The target was large ribosomal subunit protein bL17 from unclassified Elusimicrobiota.

Target sequence: MKNVKNRKIGRETQHRFSTLRSLSTALIENESIKTTLPKAKELVKYASKIITKAKKGGLANRRLVLRDIKSSLAISKLFGPLSERFKDRPGGYTRIYKLGRRVSDGSEMAIVKLVE

Starting nanobody, numbered sequentially along the chain: QVQLVESGGGPVEAGGSLRLSCAASGRTSSIIIMAWFRQAPGKEREFLSVLRWNDGSTSIADSVKGRFTMSRDPAKITVYLQMNGLKPEDTAVYYCAALSVDIDLDDVSADDFDDWGQGTQVTVSS

Folding the sequences together gives this model.
Amino acid sequence: MKNVKNRKIGRETQHRFSTLRSLSTALIENESIKTTLPKAKELVKYASKIITKAKKGGLANRRLVLRDIKSSLAISKLFGPLSERFKDRPGGYTRIYKLGRRVSDGSEMAIVKLVE
Amino acid sequence: QVQLVESGGGPVEAGGSLRLSCAASGRTSSIIIMAWFRQAPGKEREFLSVLRWNDGSTSIADSVKGRFTMSRDPAKITVYLQMNGLKPEDTAVYYCAALSVDIDLDDVSADDFDDWGQGTQVTVSS
């Protein structure tokens, strides 16, 4: 009998990272994204690590970022204008704006924006 | 991960002043926002003031505007709440809180915060 707990945990973890990678890509490309508040809180922490790696530059950091961000537009922004914009900022690249609950399912919604 | 220690509470007469301190330790580089709340017996925690760490900007609740002021000392990783014109209605446990994500300072609730101090009692006698 297979261990249902191990399968469930692994599947949920992969789905969460796939979702976070998608949201991060969209956030970097558009500098604003709407999602649920719980996802927004996860996203800002995940995206912060990616932006910090991009600021360090170099081949090693580019390879690390490419594990999570595949969009050529997002990569270009991360290692170019975003790295320059955030060069003197030790963190805090994003801000969450709460929007209240969505009518369809009552989920608490938010917008995440890159700061300037 | 971030430890917060409040101090400076105690008894004070009505009309008096107190300055509360909250010293942060641990992973202090993760701190983006710090705030003061209070809780009177039988009531929910009440928002008082919030400060964004990197630029020092603040927002303060209307109920204490003009009497309470929040400030910081970046060198000591400490925030302060200066409380003037204290009233018996200000009697409560005062809490410091920290948050590792940035939010709009005009839309702050207790549920937003990750780390909390143990609280310090302020008792205002008439």

Every structure and binding outcome here came from computation, and nothing was measured.

## Mutant 1: Ser100Glu

We looked first at Ser100Glu, in the binder's CDR3, and the predicted call was no real change in binding. Serine only grazed the target's Lys45, and so did glutamate. Opposite charges were near each other, but no salt bridge formed, and the parent sequence, our best design so far, kept its serine.

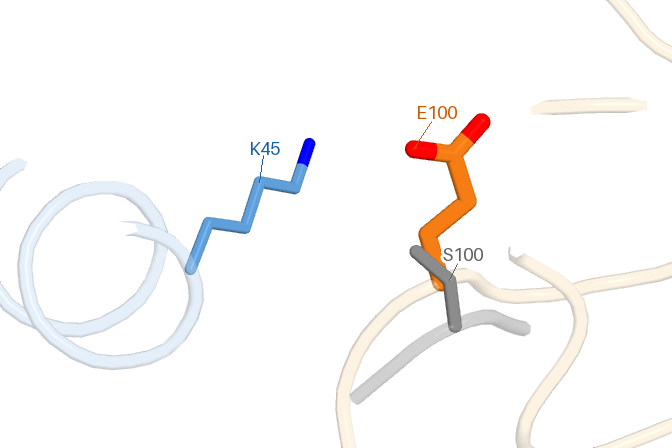
Ser100Glu beside target Lys45, with the old side chain in gray, the new one in orange and the target in blue. The close-ups each come from a single predicted structure, whose polar contacts are dashed; a bond that most other predictions lack is treated as absent in the text.

## Mutant 2: Asp102Asn

The Asp102Asn substitution in CDR3 reduced predicted affinity. Aspartate had rested against the target's Arg95, formed a salt bridge with it, and made a backbone-to-backbone hydrogen bond with target Ile96. Asparagine, similar in size but neutral, left the binder without a reliable pose. That suggested the charge mattered, and Asp102 stayed.

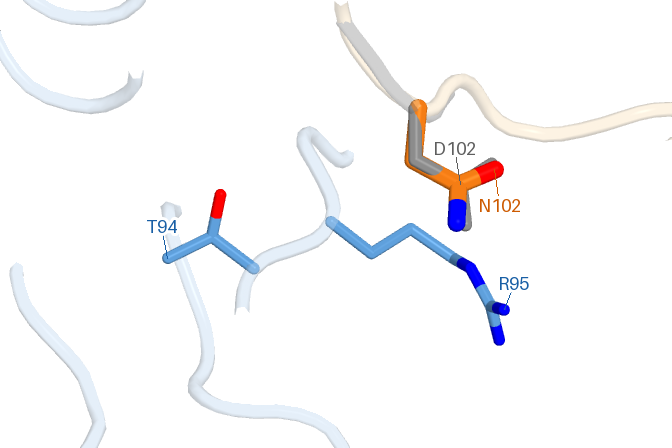
Asp102Asn laid onto the earlier design's pose, with target Thr94 and Arg95.

## Mutant 3: Asn54Leu

Next came Asn54Leu in CDR2, and predicted affinity improved. Asparagine had merely brushed the target's Arg89, whereas leucine settled against Pro90 in the same target loop. A proline ring offers a nonpolar surface, which probably suited leucine better than a polar amide. This mutant became the parent sequence.

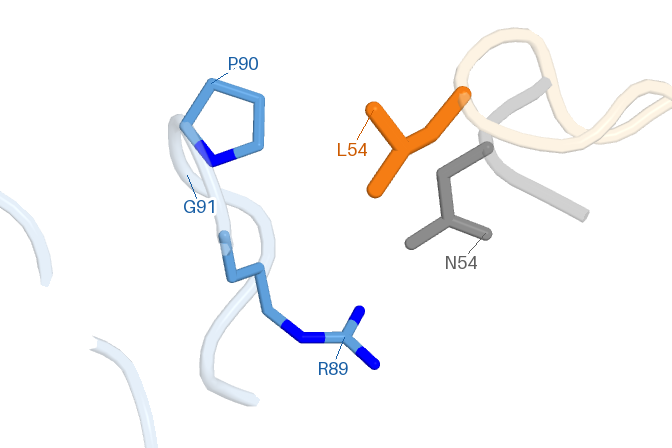
Asn54Leu with target Arg89, Pro90 and Gly91.

## Mutant 4: Asp104Gly

Applied to the new parent sequence, Asp104Gly strongly disfavored predicted binding. This CDR3 aspartate had paired its backbone with target Ile96 and leaned on target Tyr97. Glycine kept only a faint touch on Ile96, and the binder's Val101 lost its packing there too. Binder Asp107 ended up near the like-charged target Glu108, although binder Asp112 gained a salt bridge with target Lys41. Glycine's flexibility may have loosened the loop from the target's strand, and the mutation was dropped.

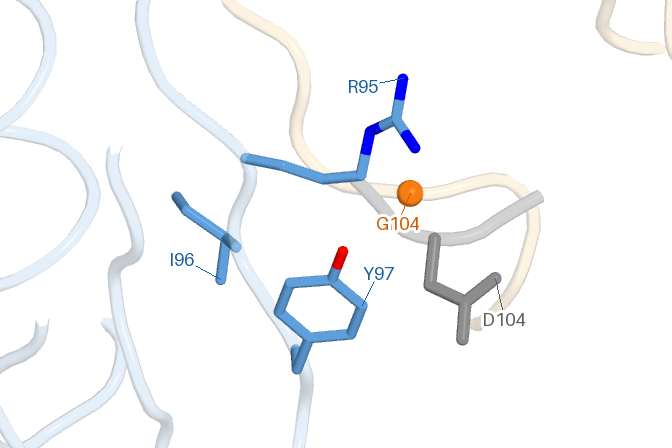
Asp104Gly with target Arg95, Ile96 and Tyr97.

## Mutant 5: Arg52Glu

Think of Arg52Glu, in CDR2, as a downgrade to predicted binding. Arg52 sat close to the target's Arg95, so reversing its charge might have sounded attractive. But the two arginines also packed together, and glutamate hardly reached Arg95. That loss seemingly outweighed two gains elsewhere: a hydrogen bond from binder Asp107 to the backbone of target Lys98, and a salt bridge from binder Asp112 to target Lys41. Arginine stayed.

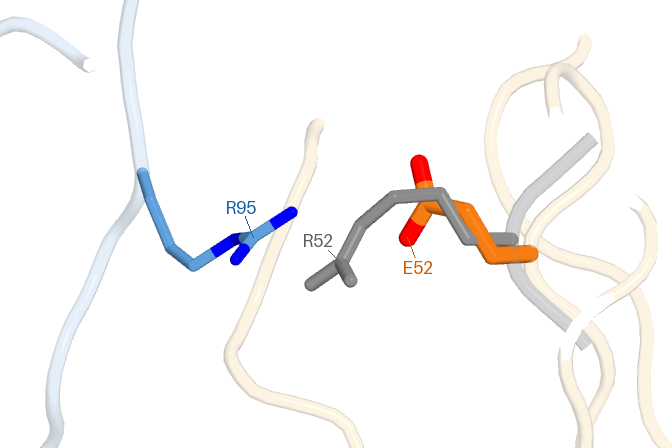
Arg52Glu with target Arg95.

## Mutant 6: Arg52Trp

We then looked at Arg52Trp, and the predicted call was much weaker binding. Where arginine had lain against target Arg95, tryptophan gave no dependable pose, so there were no new contacts to read. Perhaps the rigid ring could not fit where a flexible chain had. The parent sequence stood.

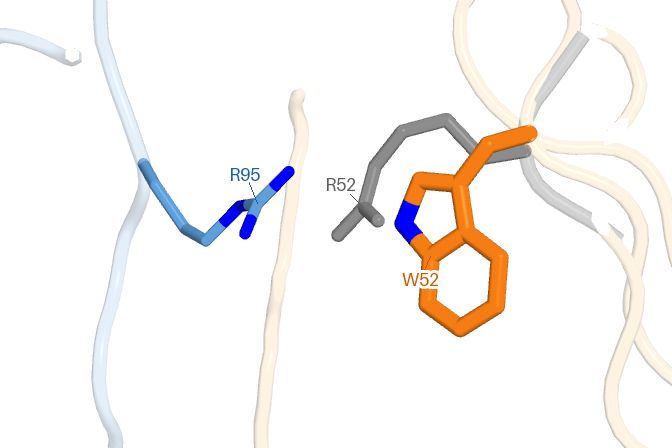
Arg52Trp with target Arg95.

## Mutant 7: Leu54Tyr

The Leu54Tyr substitution lowered modelled affinity. Tyrosine packed against target Arg89 and hydrogen-bonded to target Arg95, but gave up leucine's contact with target Pro90. The new interactions apparently did not make up for the fit of a smaller aliphatic side chain, so leucine remained.

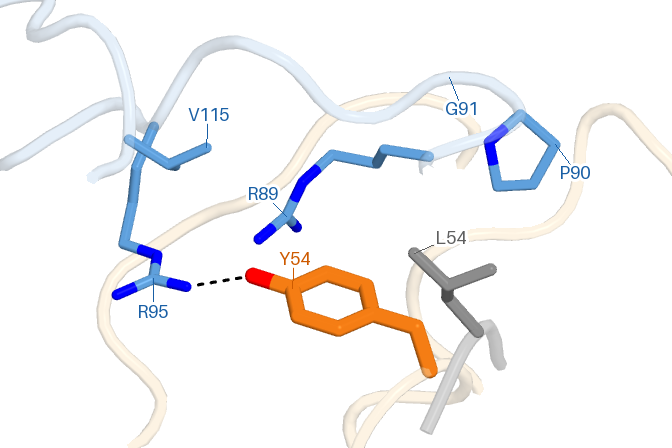
Leu54Tyr with target Arg89, Pro90, Gly91, Arg95 and Val115.

## Mutant 8: Asp112Ala

Next was Asp112Ala in CDR3, and predicted affinity worsened sharply. Aspartate had packed against target Lys98 and formed a salt bridge with it, while its backbone hydrogen-bonded to target Lys41. With alanine, the binder could not be placed with confidence. The carboxylate was probably an anchor among these lysines, and it was retained.

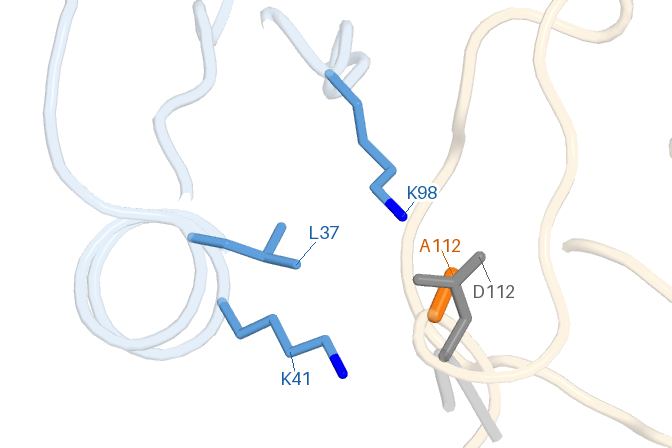
Asp112Ala with target Leu37, Lys41 and Lys98.

## Mutant 9: Asp102Glu

Made in the parent sequence, Asp102Glu heavily disfavored computed binding. The charge was preserved, yet the arrangement with target Arg95 and Ile96 gave way to an uncertain pose. One extra methylene may have made it hard to satisfy the salt bridge and the backbone hydrogen bond together. Aspartate stayed.

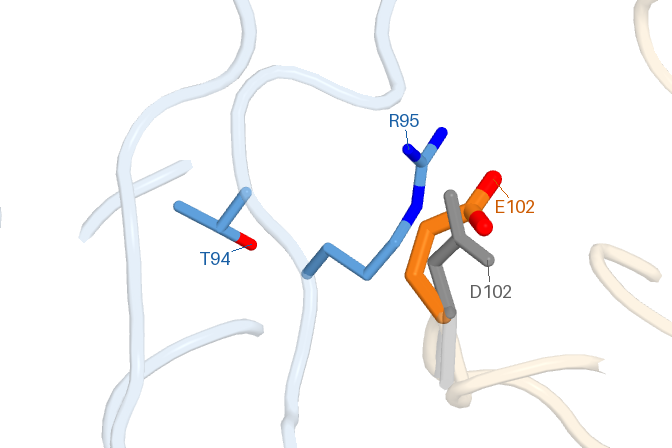
Asp102Glu laid onto the earlier design's pose, with target Thr94 and Arg95.

## Mutant 10: Val101Thr

Think of Val101Thr, in CDR3, as a step down in expected binding. Valine had nestled against Val44 and Lys45 on a target helix and Ile96 on a target strand. Threonine kept Val44 and Ile96 but lost Lys45, and the pose shifted. Its shape is close to valine's, so the likely trouble was a hydroxyl in a largely nonpolar spot. Valine was kept.

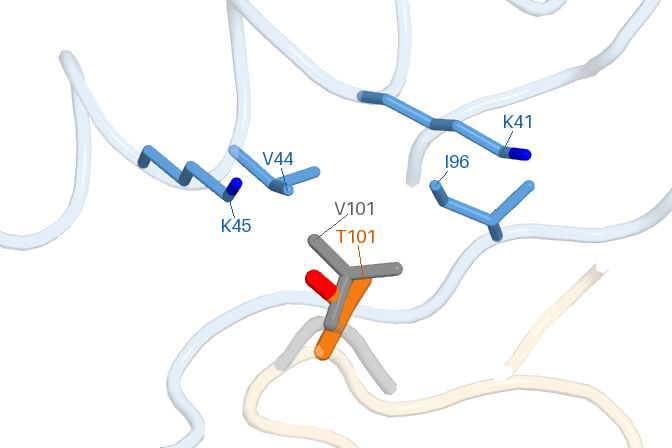
Val101Thr with target Lys41, Val44, Lys45 and Ile96.

## Mutant 11: Asp112Trp

We turned to Asp112Trp, where the predicted call was a large loss of binding. Aspartate's contacts with target Lys98 and Lys41 were replaced by no trustworthy pose. A small and a large neutral residue had now both fared badly, pointing to the missing charge, though bulk could have contributed here. The mutation was discarded.

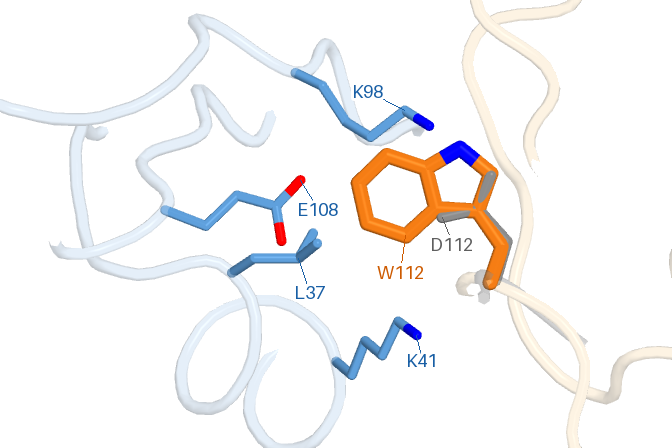
Asp112Trp laid onto the earlier design's pose, with target Leu37, Lys41, Lys98 and Glu108.

## Mutant 12: Leu54Trp

The Leu54Trp substitution reduced expected affinity. Tryptophan kept the packing on target Pro90 and added target Arg89, so the contacts alone did not explain the loss. Taken with tyrosine, it suggested that large aromatic rings suited this position less well than leucine, which stayed.

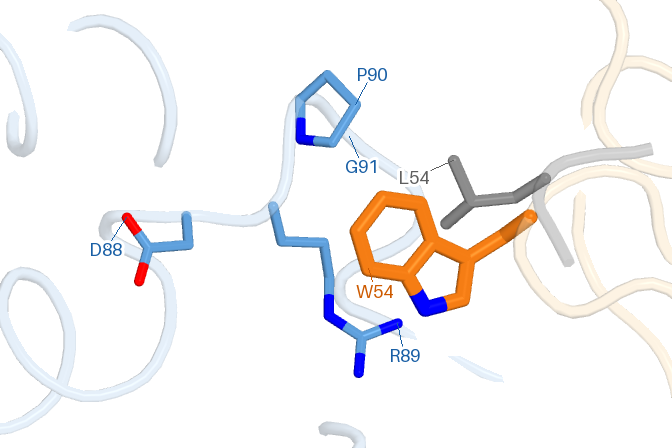
Leu54Trp with target Asp88, Arg89, Pro90 and Gly91.

## Mutant 13: Leu99Asp

Then came Leu99Asp in CDR3, and computed affinity improved. Neither residue made a consistent contact with the target, so the interface offered no direct explanation. Extra negative charge may have complemented this basic target, or the loop's preferred shape may have changed. Asp99 joined Leu54 in the parent sequence.

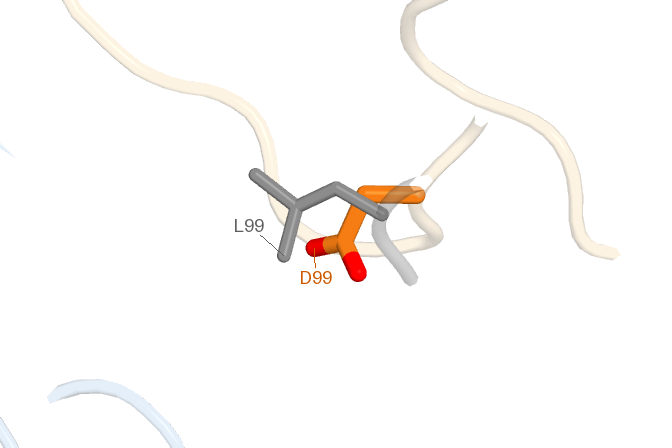
Leu99Asp, with no target residue close enough to be drawn.

## Mutant 14: Arg52His

Applied to that parent sequence, Arg52His strongly disfavored modelled binding. Histidine exchanged the packing and the like-charge pairing with target Arg95 for a hydrogen bond, while binder Leu54 lost its hold on target Pro90. Arginine's long side chain may have helped seat CDR2 as a whole, and it was kept.

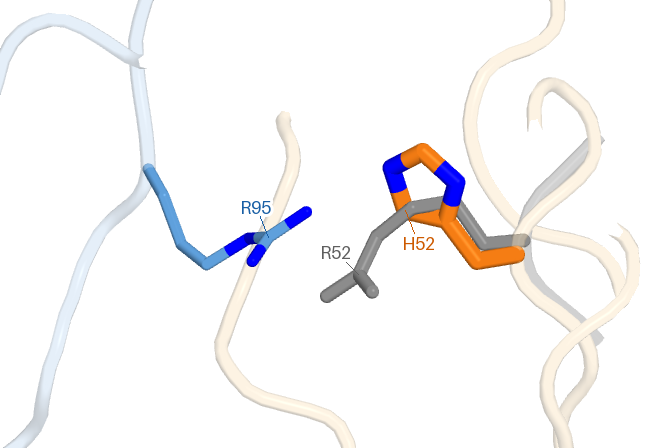
Arg52His with target Arg95.

## Mutant 15: Ile32Leu

Think of Ile32Leu, in CDR1, as an upgrade to predicted binding. Isoleucine had only skimmed target Gly92, but leucine packed against it, and binder Val101 picked up contact with target Lys45. Glycine leaves its backbone accessible, and moving the side chain's branch outward probably let leucine meet it more closely. Leu32 was carried forward.

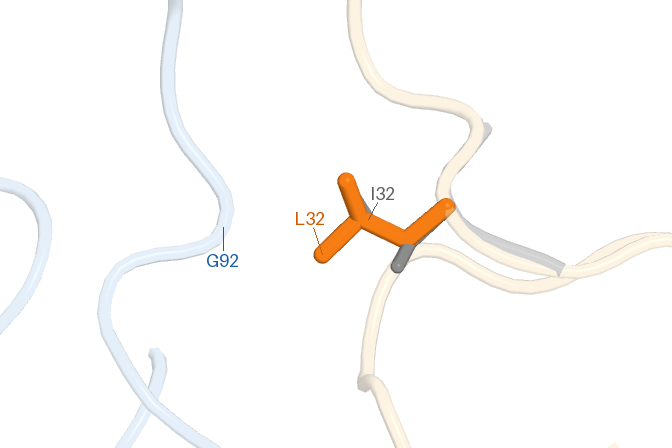
Ile32Leu with target Gly92.

## Mutant 16: Asp104Gln

We looked at Asp104Gln, and the predicted call was essentially unchanged binding. Glutamine preserved both the backbone hydrogen bond with target Ile96 and the packing on target Tyr97. Set beside glycine, this suggested that having a side chain here mattered more than having a charge. The parent sequence kept aspartate.

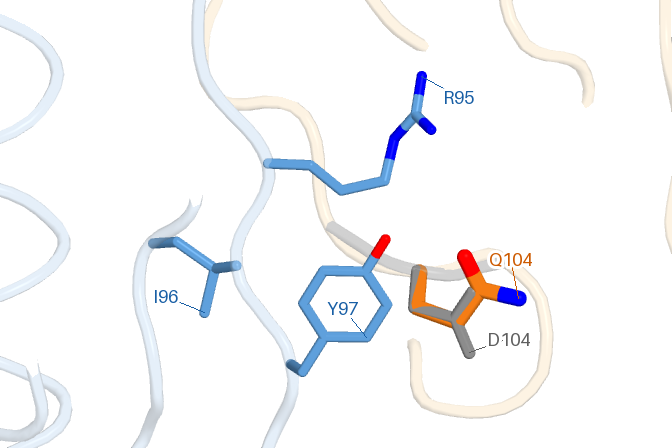
Asp104Gln with target Arg95, Ile96 and Tyr97.

## Mutant 17: Asp102Trp

The Asp102Trp substitution greatly reduced predicted affinity. It removed the carboxylate that had paired with target Arg95, and no convincing pose emerged. The bulky ring may also have obstructed backbone pairing with target Ile96. The mutation was not adopted.

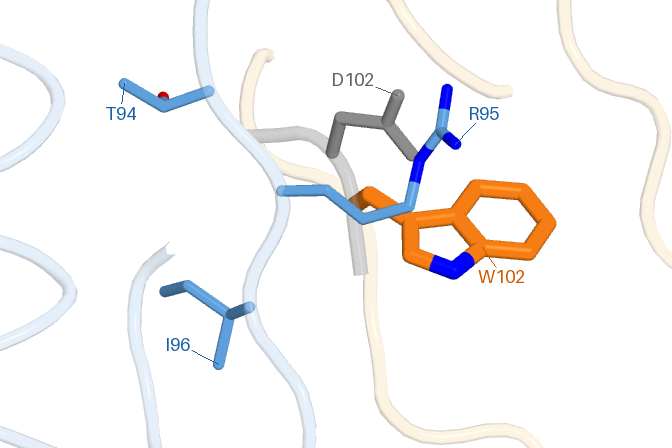
Asp102Trp laid onto the earlier design's pose, with target Thr94, Arg95 and Ile96.

## What the predictions favored

The best design carried Ile32Leu+Asn54Leu+Leu99Asp. It was predicted to bind far better than the starting nanobody, with a confidently modelled interface.

Final sequence: QVQLVESGGGPVEAGGSLRLSCAASGRTSSILIMAWFRQAPGKEREFLSVLRWLDGSTSIADSVKGRFTMSRDPAKITVYLQMNGLKPEDTAVYYCAADSVDIDLDDVSADDFDDWGQGTQVTVSS

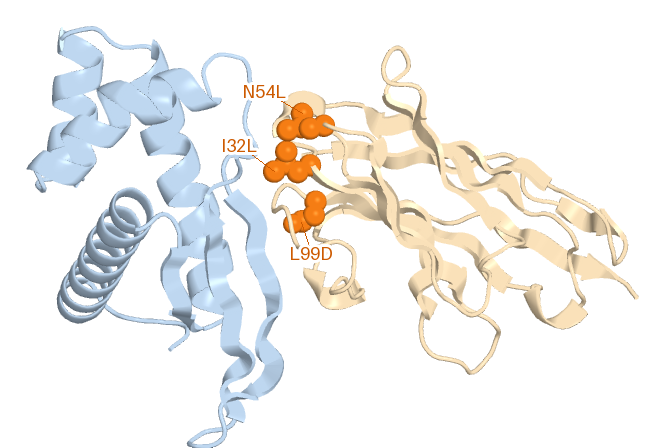
The whole final complex, with the target in pale blue, the binder in pale orange and the side chains that differ from the start as orange spheres.

So what did this target want? The predictions favored an acidic CDR3 lying along the target strand from Arg95 to Lys98. Binder Asp102 and Asp104 paired their backbones with target Ile96, and binder Ile103 and Asp107 engaged target Lys98. Position 102 did best with a short acid facing target Arg95, and position 112 with an acid that, in the final design, bridged target Lys41 and Lys98. Position 104 accepted aspartate or glutamine against target Tyr97, while position 101 preferred nonpolar valine between the target's helix and strand.

Around that core, the predictions favored leucine at binder position 32 against target Gly92, leucine at 54 against target Arg89 and Pro90, and arginine at 52 against target Arg95, despite their shared charge. Aspartate at 99 helped without a steady contact, whereas glutamate at 100 added nothing.

The changes to avoid in the binder, by these predictions, were neutralizing or lengthening Asp102, removing the acid at 112, and placing glycine at 104, threonine at 101, large aromatics at 54, or glutamate, histidine or tryptophan at 52.